# Shaping a nanobody against a rubrerythrin-like protein

The target is a rubrerythrin diiron-binding domain-containing protein from a Chloroflexota bacterium, possibly just one domain of it.

Target sequence: MSILLSGTDVIDLAVQLETQGEAFYRQAGQNTAAPEAAALFAELAEEEARHRETFQGLSSAIRVTEIDPTTWEEAAGYIEATINREFFGPDAPILEAAAAGNDLPTLFRRAIAFEQQTLLFFYTLRDLVQPANRHIIDRIIAEEKRHVFNLAARLDQL

The site combines the target's N-terminal tail, a helix bearing Asp9, Asp12 and Gln16, and a helix and loop around Asn84, Phe88 and Pro90. The binder is a nanobody that meets it with three loops, CDR1, CDR2 and CDR3.

Starting nanobody: EVQLVESGGGLVQPGGSLRLSCAASGRTFSLFKMGWFRQAPGQEREFVALISVATGRTDYSDSAKGRFTISRDNAKNTVYLQMNSLKPEDTGVYFCAAPTFFFSGELYWGQGTQVTVSS

Predicted starting complex, target first:
Amino acid sequence: MSILLSGTDVIDLAVQLETQGEAFYRQAGQNTAAPEAAALFAELAEEEARHRETFQGLSSAIRVTEIDPTTWEEAAGYIEATINREFFGPDAPILEAAAAGNDLPTLFRRAIAFEQQTLLFFYTLRDLVQPANRHIIDRIIAEEKRHVFNLAARLDQL
Amino acid sequence: EVQLVESGGGLVQPGGSLRLSCAASGRTFSLFKMGWFRQAPGQEREFVALISVATGRTDYSDSAKGRFTISRDNAKNTVYLQMNSLKPEDTGVYFCAAPTFFFSGELYWGQGTQVTVSS
């Protein structure tokens, strides 16, 4: 068992993921000459910032003592394996990818991958929060799905 | 790789105060929590305090509550441990620590800084 994993840790991780997404989108927008893409990236950055603030308000939304131990163990293990390898591994932080000055299709593909990974995390998070807070997570999930749809539609037009 | 460097240890009289610092460098982007452990001679390393990088939420050992305060300067990737009302039993080597990855049981460790509380 990880000595650092708790319900507050999971919410703190959500805050950090949204912070990383906001930074990615702001940097991508600054590095993109195409005005419509830059505007989309700026809009997505603002939405990630709103999600970050929402999660900051949910710091006590997960109480591990009220969760079935097997359910908690499985969710924590999945989160640790996924987050450690995809976003915060020593070799490939998502933010450095945005700073590389990649072409626009590459930026859209990376954005979609990031959104898909955060969606997997948010579905897991939804199962862990107290029922009274699930509607808040559901709204964020719906918004993240729209991000993927909009990014994919733009990628198809390139 | 993250490197952690402590400073601020020293000799102090009982009832005195010290402020420890831990500066993180390297791939600090992935840091989730930072904190302090201590080790008295002949004893195991024990938890003192912890702070979340993302939210600033803190946690303290029972012996630290009310006397020690952990804080973080996000711009400098530095955490501080303000230690007040020091007692001889607070004597030991204080190590800065951070998880190598989220939720990992493996920790990056600093070199340690000596705190000695004696009259």

All structures and binding effects described here are computed, not measured. Residues are numbered sequentially along each chain, without an antibody numbering scheme. Each candidate carries substitutions made in the best design so far and is compared with that design.

## CDR3 and CDR2, from the periphery to the acidic helix

The first candidate is Glu106Leu, at a CDR3 position with no stable contact to the target. The predicted effect is negative, and the starting design stays. The variant cannot be placed reliably on the target, so contacts offer no explanation.

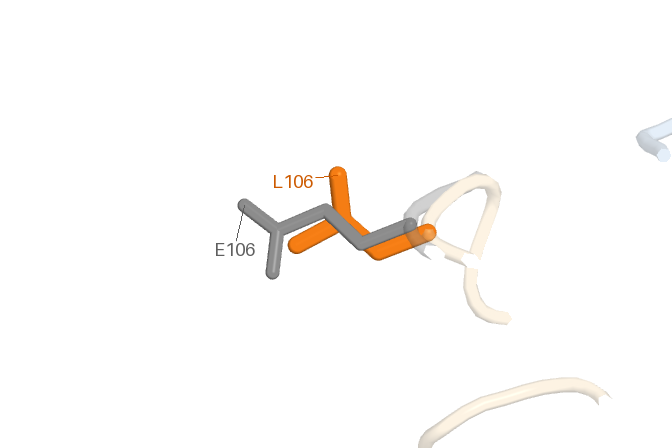
Glu106Leu, with no target residue near enough to draw; close-ups show the old side chain in gray, the new one in orange and target residues in blue. Here and below, any dashes link polar atoms that lie close in one sampled model; the text goes by what most predictions agree on, which may be fewer bonds.

Next come Leu50Lys, Ser52Arg and Phe103Val together. The nanobody's Leu50 has no lasting contact, its Ser52 hydrogen-bonds to target Asp12, and its Phe103 rests against target Leu5 and Glu80. Here the predicted effect is strongly negative, and no dependable binding arrangement emerges. The long cationic side chains may be hard to accommodate, or the ring may be missed, but these causes cannot be separated.

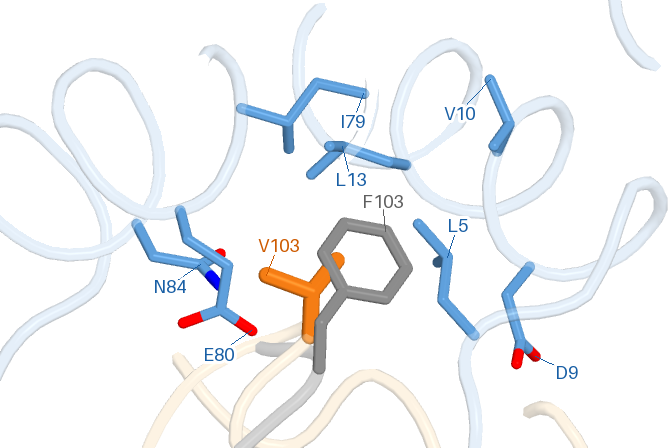
Phe103Val among target residues including Leu5, Ile79 and Glu80.

Ser52Phe replaces that same serine, the hydrogen-bond partner of target Asp12, with an aromatic ring. Its predicted effect is positive, and it is carried forward. The ring lies against target Asp9 and Asp12, and the nanobody shifts. Its Glu1 and Arg27 gain hydrogen bonds to target Asp91, while its Phe29 loses a backbone hydrogen bond to target Gln16. Even acidic residues have carbon surfaces for a ring to cover, which may explain the gain, although the repositioning could matter as much.

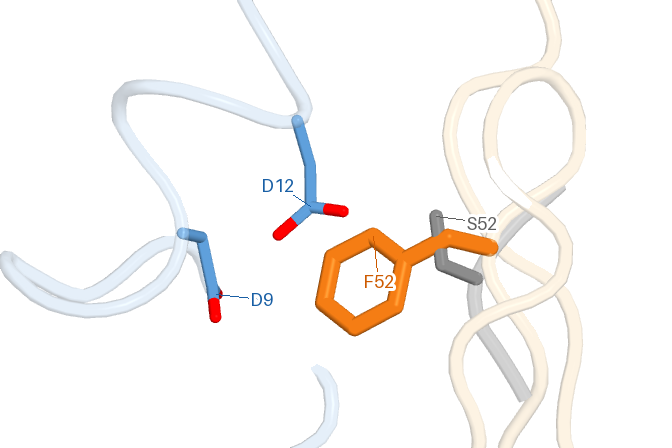
Ser52Phe beside target Asp9 and Asp12.

## CDR1 and CDR3 across the helices and loop

Thr100Gln lengthens a CDR3 side chain that sits against target Pro90. The predicted effect is essentially neutral, and threonine stays. Glutamine finds no consistent partner, and the nanobody's Phe29 loses contact with target Ala23, suggesting that neither lost contact contributes much.

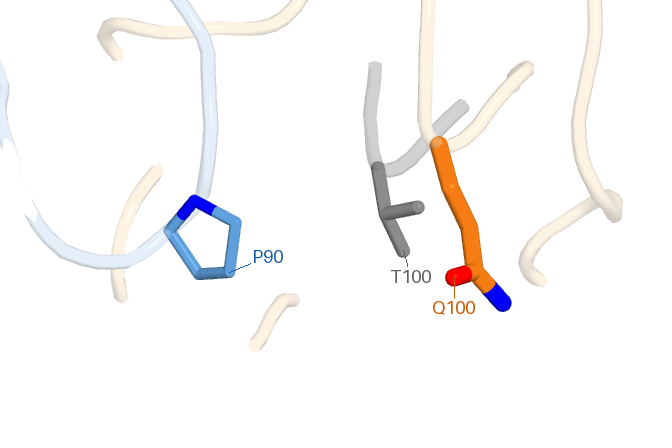
Thr100Gln next to target Pro90.

In CDR1, Phe32Tyr adds a hydroxyl to a ring nestled among target Leu5, Asp12, Leu13 and Gln16. The result is a strongly negative predicted effect, with no reliable model of the complex. A hydroxyl needs both room and a hydrogen-bond partner, and this partly leucine-lined spot probably offers little of either.

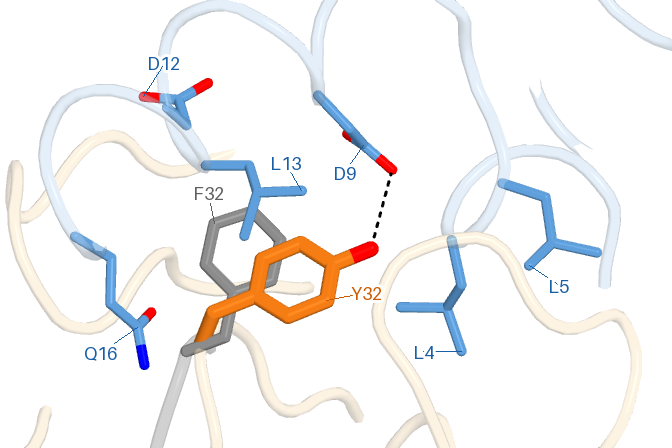
Phe32Tyr with target residues including Leu5, Asp12, Leu13 and Gln16.

Phe103Gly removes a CDR3 ring that now reaches target Leu5, Trp72, Ala76 and Ile79. The predicted effect is negative, so the candidate is dropped. Glycine only grazes target Leu5, Ala76 and Asn84. Contacts also rearrange farther away, with the nanobody's Arg27 moving its hydrogen bond from the backbone of target Asp91 to that of Pro90. In this version of the loop, the lost hydrophobic packing seems to go uncompensated.

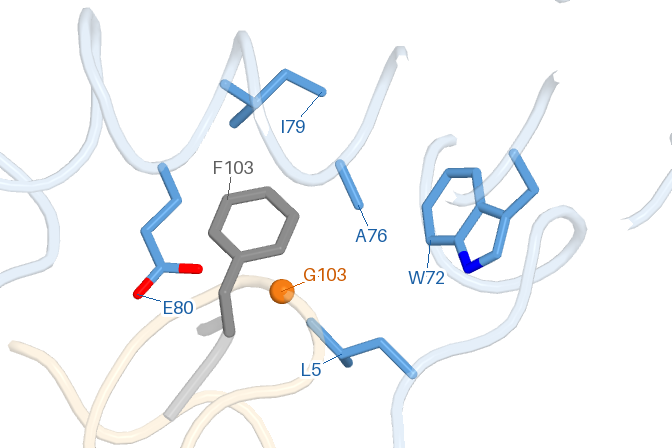
Phe103Gly near target Leu5, Trp72, Ala76 and Ile79.

Another CDR3 ring covers target Ile83, Arg85, Phe88 and Gly89, and Phe101Ser exchanges it for a small polar group. This has a strongly negative predicted effect. Serine hydrogen-bonds to target Asn84, but contacts elsewhere disappear, including that of the nanobody's Phe29 with target Ile94. A hydrogen bond that competes with water is probably poor compensation for a broad aromatic surface.

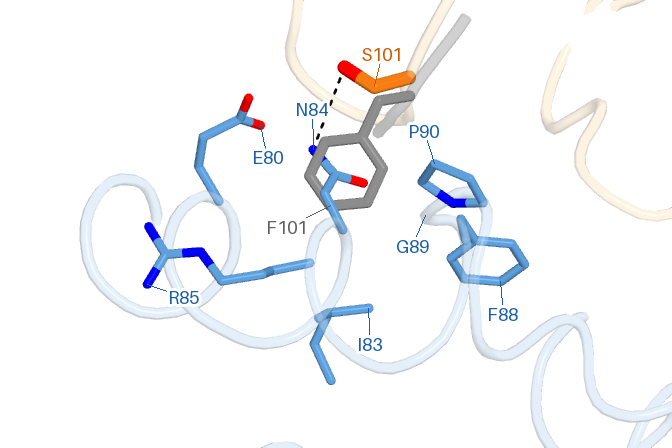
Phe101Ser with target residues including Ile83, Asn84, Arg85 and Phe88.

Ala54Ser, Arg57Asn and Phe101Glu change that same ring along with two CDR2 residues. The nanobody's Ala54 touches target Val15 and Gln16. Its Arg57 forms salt bridges with target Asp9 and Asp12 and hydrogen-bonds to the backbone of target Thr8, though it also lies near the like-charged target Arg63. Together they have a strongly negative predicted effect, leaving the nanobody's placement uncertain. Removing a positive charge and adding a negative one plausibly suits this acidic site badly, though losing the ring could be enough on its own.

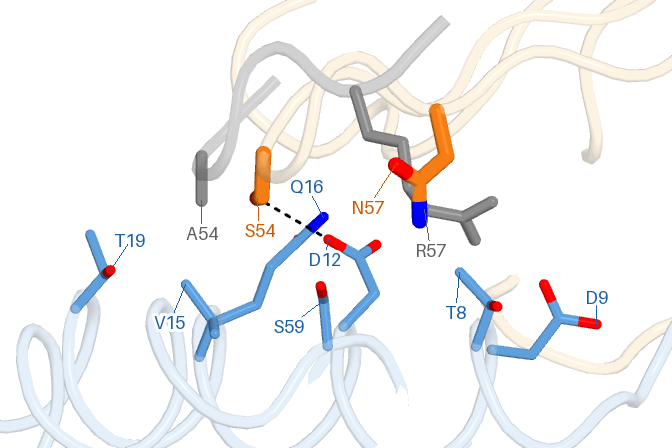
Ala54Ser and Arg57Asn near target Thr8, Asp9, Asp12, Val15 and Gln16.

## Around the target's Phe88

Asp59Asn, Phe102Val and Phe103Gly arrive as a set. The nanobody's Asp59 touches target Met1, its Phe102 lies against target Leu13, Leu17 and Phe88, and its Phe103 still covers the patch around target Leu5 and Ile79. The predicted effect is positive, and all three join Ser52Phe in the best design so far.

The new Val102 fits against target Leu5, Leu13 and Phe88, and its backbone hydrogen-bonds to target Asn84. The new glycine makes only glancing contact, and the asparagine has no settled partner. Meanwhile, the nanobody's Ser30 gains contact with target Phe88, and its Phe101 with target Asn84. Phe103Gly was unfavorable alone, so its companions either outweigh its cost or change it. Perhaps a slimmer, more flexible CDR3 settles better, and removing a negative charge may also help.

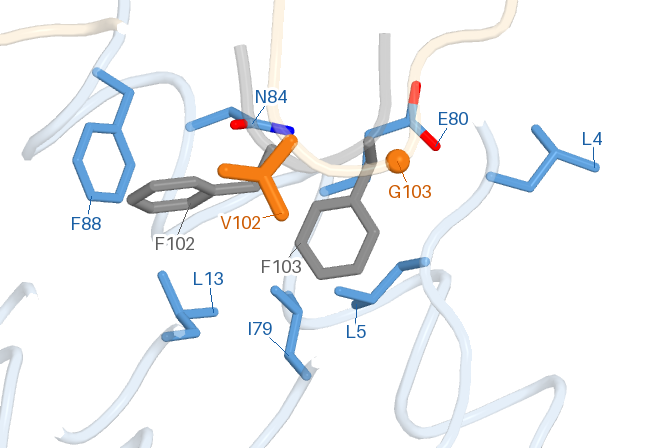
Phe102Val and Phe103Gly among target residues including Leu5, Leu13, Asn84 and Phe88.

The next candidate combines Ser30His, Leu31Thr and Phe101Tyr. Beforehand, the serine touches target Phe88, the leucine's backbone hydrogen-bonds to target Gln16, and the phenylalanine leans on target Asn84. A positive predicted effect makes this the best design so far.

Histidine spans target Gln20, Phe88 and Leu95, threonine keeps the backbone bond, and tyrosine covers target Asn84, Phe88 and Gly89. The nanobody's Arg27 also switches its salt bridge from target Glu96 to Asp91. Fuller packing around target Phe88 is a likely reason for the gain, but no single substitution can be credited.

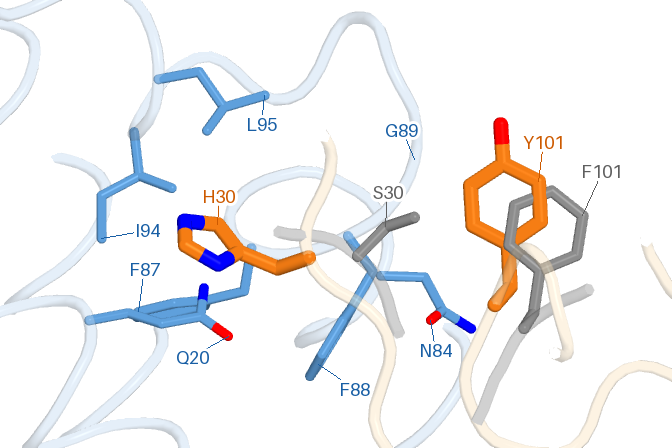
Ser30His and Phe101Tyr with target residues including Gln20, Asn84, Phe88 and Leu95.

## The helical face and the N-terminal tail

Val53Ala and Ala54Leu in CDR2 are paired with Tyr101Phe in CDR3. The valine just brushes target Gln16, the alanine sits against target Val15 and Gln16, and the tyrosine covers target Asn84, Phe88 and Gly89. The predicted effect is strongly negative, and no trustworthy arrangement is found. Leucine may be too bulky so close to the helix, though the other substitutions could contribute.

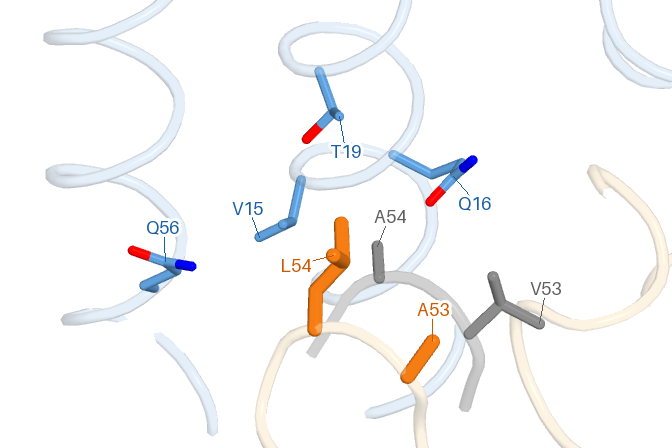
Ala54Leu and Val53Ala near target Val15, Gln16, Thr19 and Gln56.

Phe32Tyr returns, now with Leu50Phe and Tyr101Gln. The nanobody's Phe32 contacts target Leu5, Asp9, Asp12 and Leu13, its Leu50 skims target Met1 and Ser2, and its Tyr101 lies over the target's Phe88 region. For this set, the predicted effect is negative. The new tyrosine touches target Leu13 and Phe88, the glutamine retains only target Asn84, and the phenylalanine scarcely reaches target Ser2. Reduced packing at nanobody positions 32 and 101 would fit the earlier results at both.

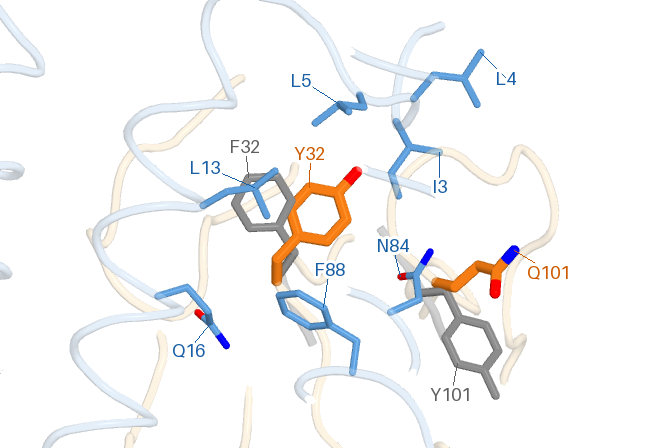
Phe32Tyr and Tyr101Gln with target residues including Leu5, Leu13, Asn84 and Phe88.

Gly105Phe puts a large ring at a CDR3 position that lightly touches target Leu4. Its predicted effect is strongly negative. The ring reaches target Ser2, but the nanobody's Phe32 loses target Leu5, its framework Phe47 loses target Met1, and its Arg27 loses a hydrogen bond to the backbone of target Pro90. The added bulk, or the loss of glycine's flexibility, probably disturbs how the loops sit.

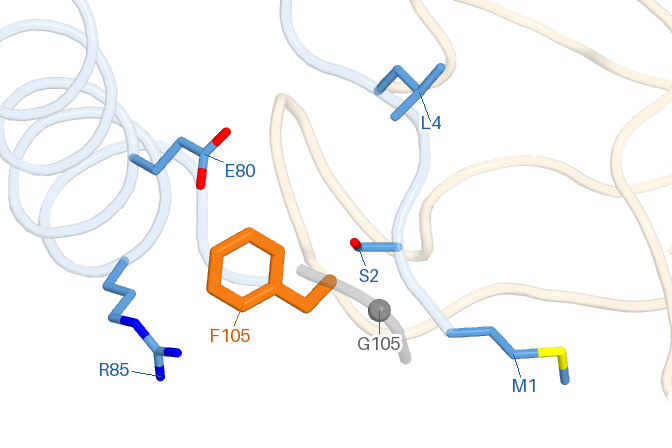
Gly105Phe near target Met1, Ser2 and Leu4.

## Between the target's Asp12 and Phe88

His30Asp, Phe52Ser and Tyr101Phe alter all three loops. The histidine contacts target Gln20, Phe88 and Leu95, the phenylalanine covers target Asp9 and Asp12, and the tyrosine meets target Asn84, Phe88 and Gly89. The combination has a strongly negative predicted effect, and the complex cannot be modelled with confidence. A carboxylate beside hydrophobic residues is likely costly, and serine at nanobody position 52 reverses an earlier gain.

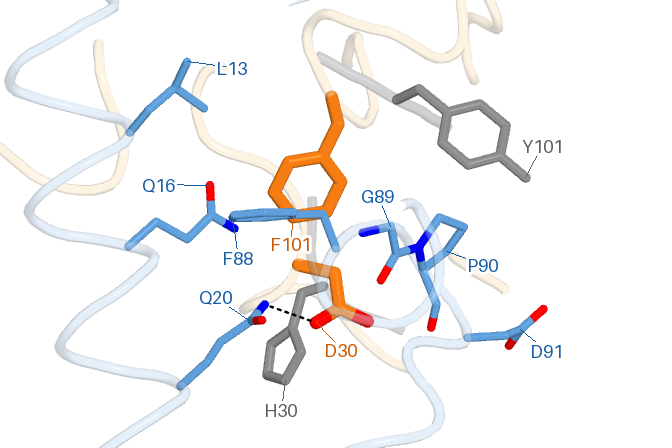
His30Asp and Tyr101Phe with target residues including Gln20, Phe88 and Gly89.

Phe52Ser and Tyr101Phe, starting from those same contacts, are also tried with Val102Leu. That valine nestles against target Leu5, Leu13 and Phe88, with a backbone hydrogen bond to target Asn84. The predicted effect is strongly negative, and the best design so far is unchanged.

Serine regains its hydrogen bond to target Asp12, but the nanobody shifts. Leucine ends up against target Ile79, and the phenylalanine only grazes target Leu13 and Glu80. The nanobody's His30 and Phe32 lose contacts too. CDR3 appears to have slipped away from target Phe88, though which substitution drives this is unclear.

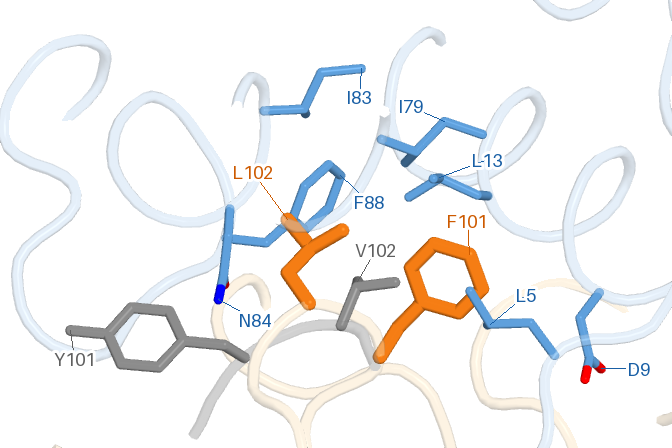
Val102Leu and Tyr101Phe among target residues including Leu13, Ile79, Asn84 and Phe88.

## What this target wants from a binder

The best design overall carries Ser30His, Leu31Thr, Ser52Phe, Asp59Asn, Phe101Tyr, Phe102Val and Phe103Gly. Relative to the start, their predicted effect is strongly positive, and the interface is modelled with confidence.

Final nanobody: EVQLVESGGGLVQPGGSLRLSCAASGRTFHTFKMGWFRQAPGQEREFVALIFVATGRTNYSDSAKGRFTISRDNAKNTVYLQMNSLKPEDTGVYFCAAPTYVGSGELYWGQGTQVTVSS

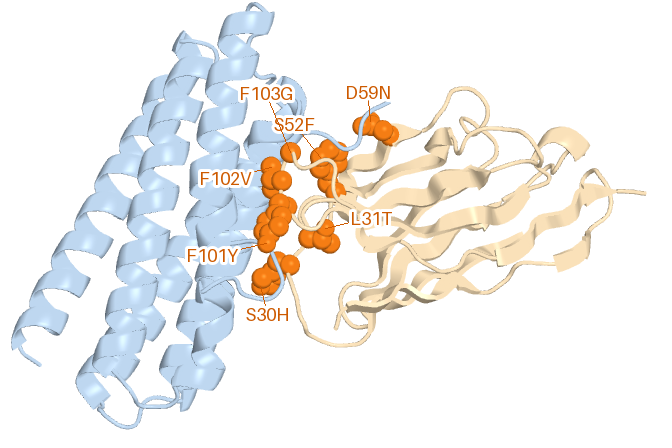
The final complex, with the target in pale blue, the nanobody in pale orange and side chains that differ from the start as orange spheres.

At the target's Asp9 and Asp12, the predictions favor a mix of charge pairing and packing. The nanobody's Lys33 and Arg57 supply salt bridges, Thr55 a hydrogen bond and Phe52 a covering ring. Its Phe32 suits the neighboring target leucines, and its small Ala54 fits against target Val15.

Around target Phe88, they favor histidine at nanobody position 30, an aromatic ring at 101, and a compact valine at 102 alongside glycine at 103, with Arg27 pairing with target Asp91. Apart from the need for a ring at 101, these preferences rest on combined substitutions or modelled contacts.

The predictions argue against a hydroxyl on the nanobody's Phe32, serine at 101, a bulky ring at 105, leucine at 106 and glycine at 103 without its companion substitutions. More tentatively, they discourage acidic residues at 30 or 101 and leucine at 54 or 102. A substitution is best judged across the whole interface, since a new local contact can come at the cost of others on a different loop.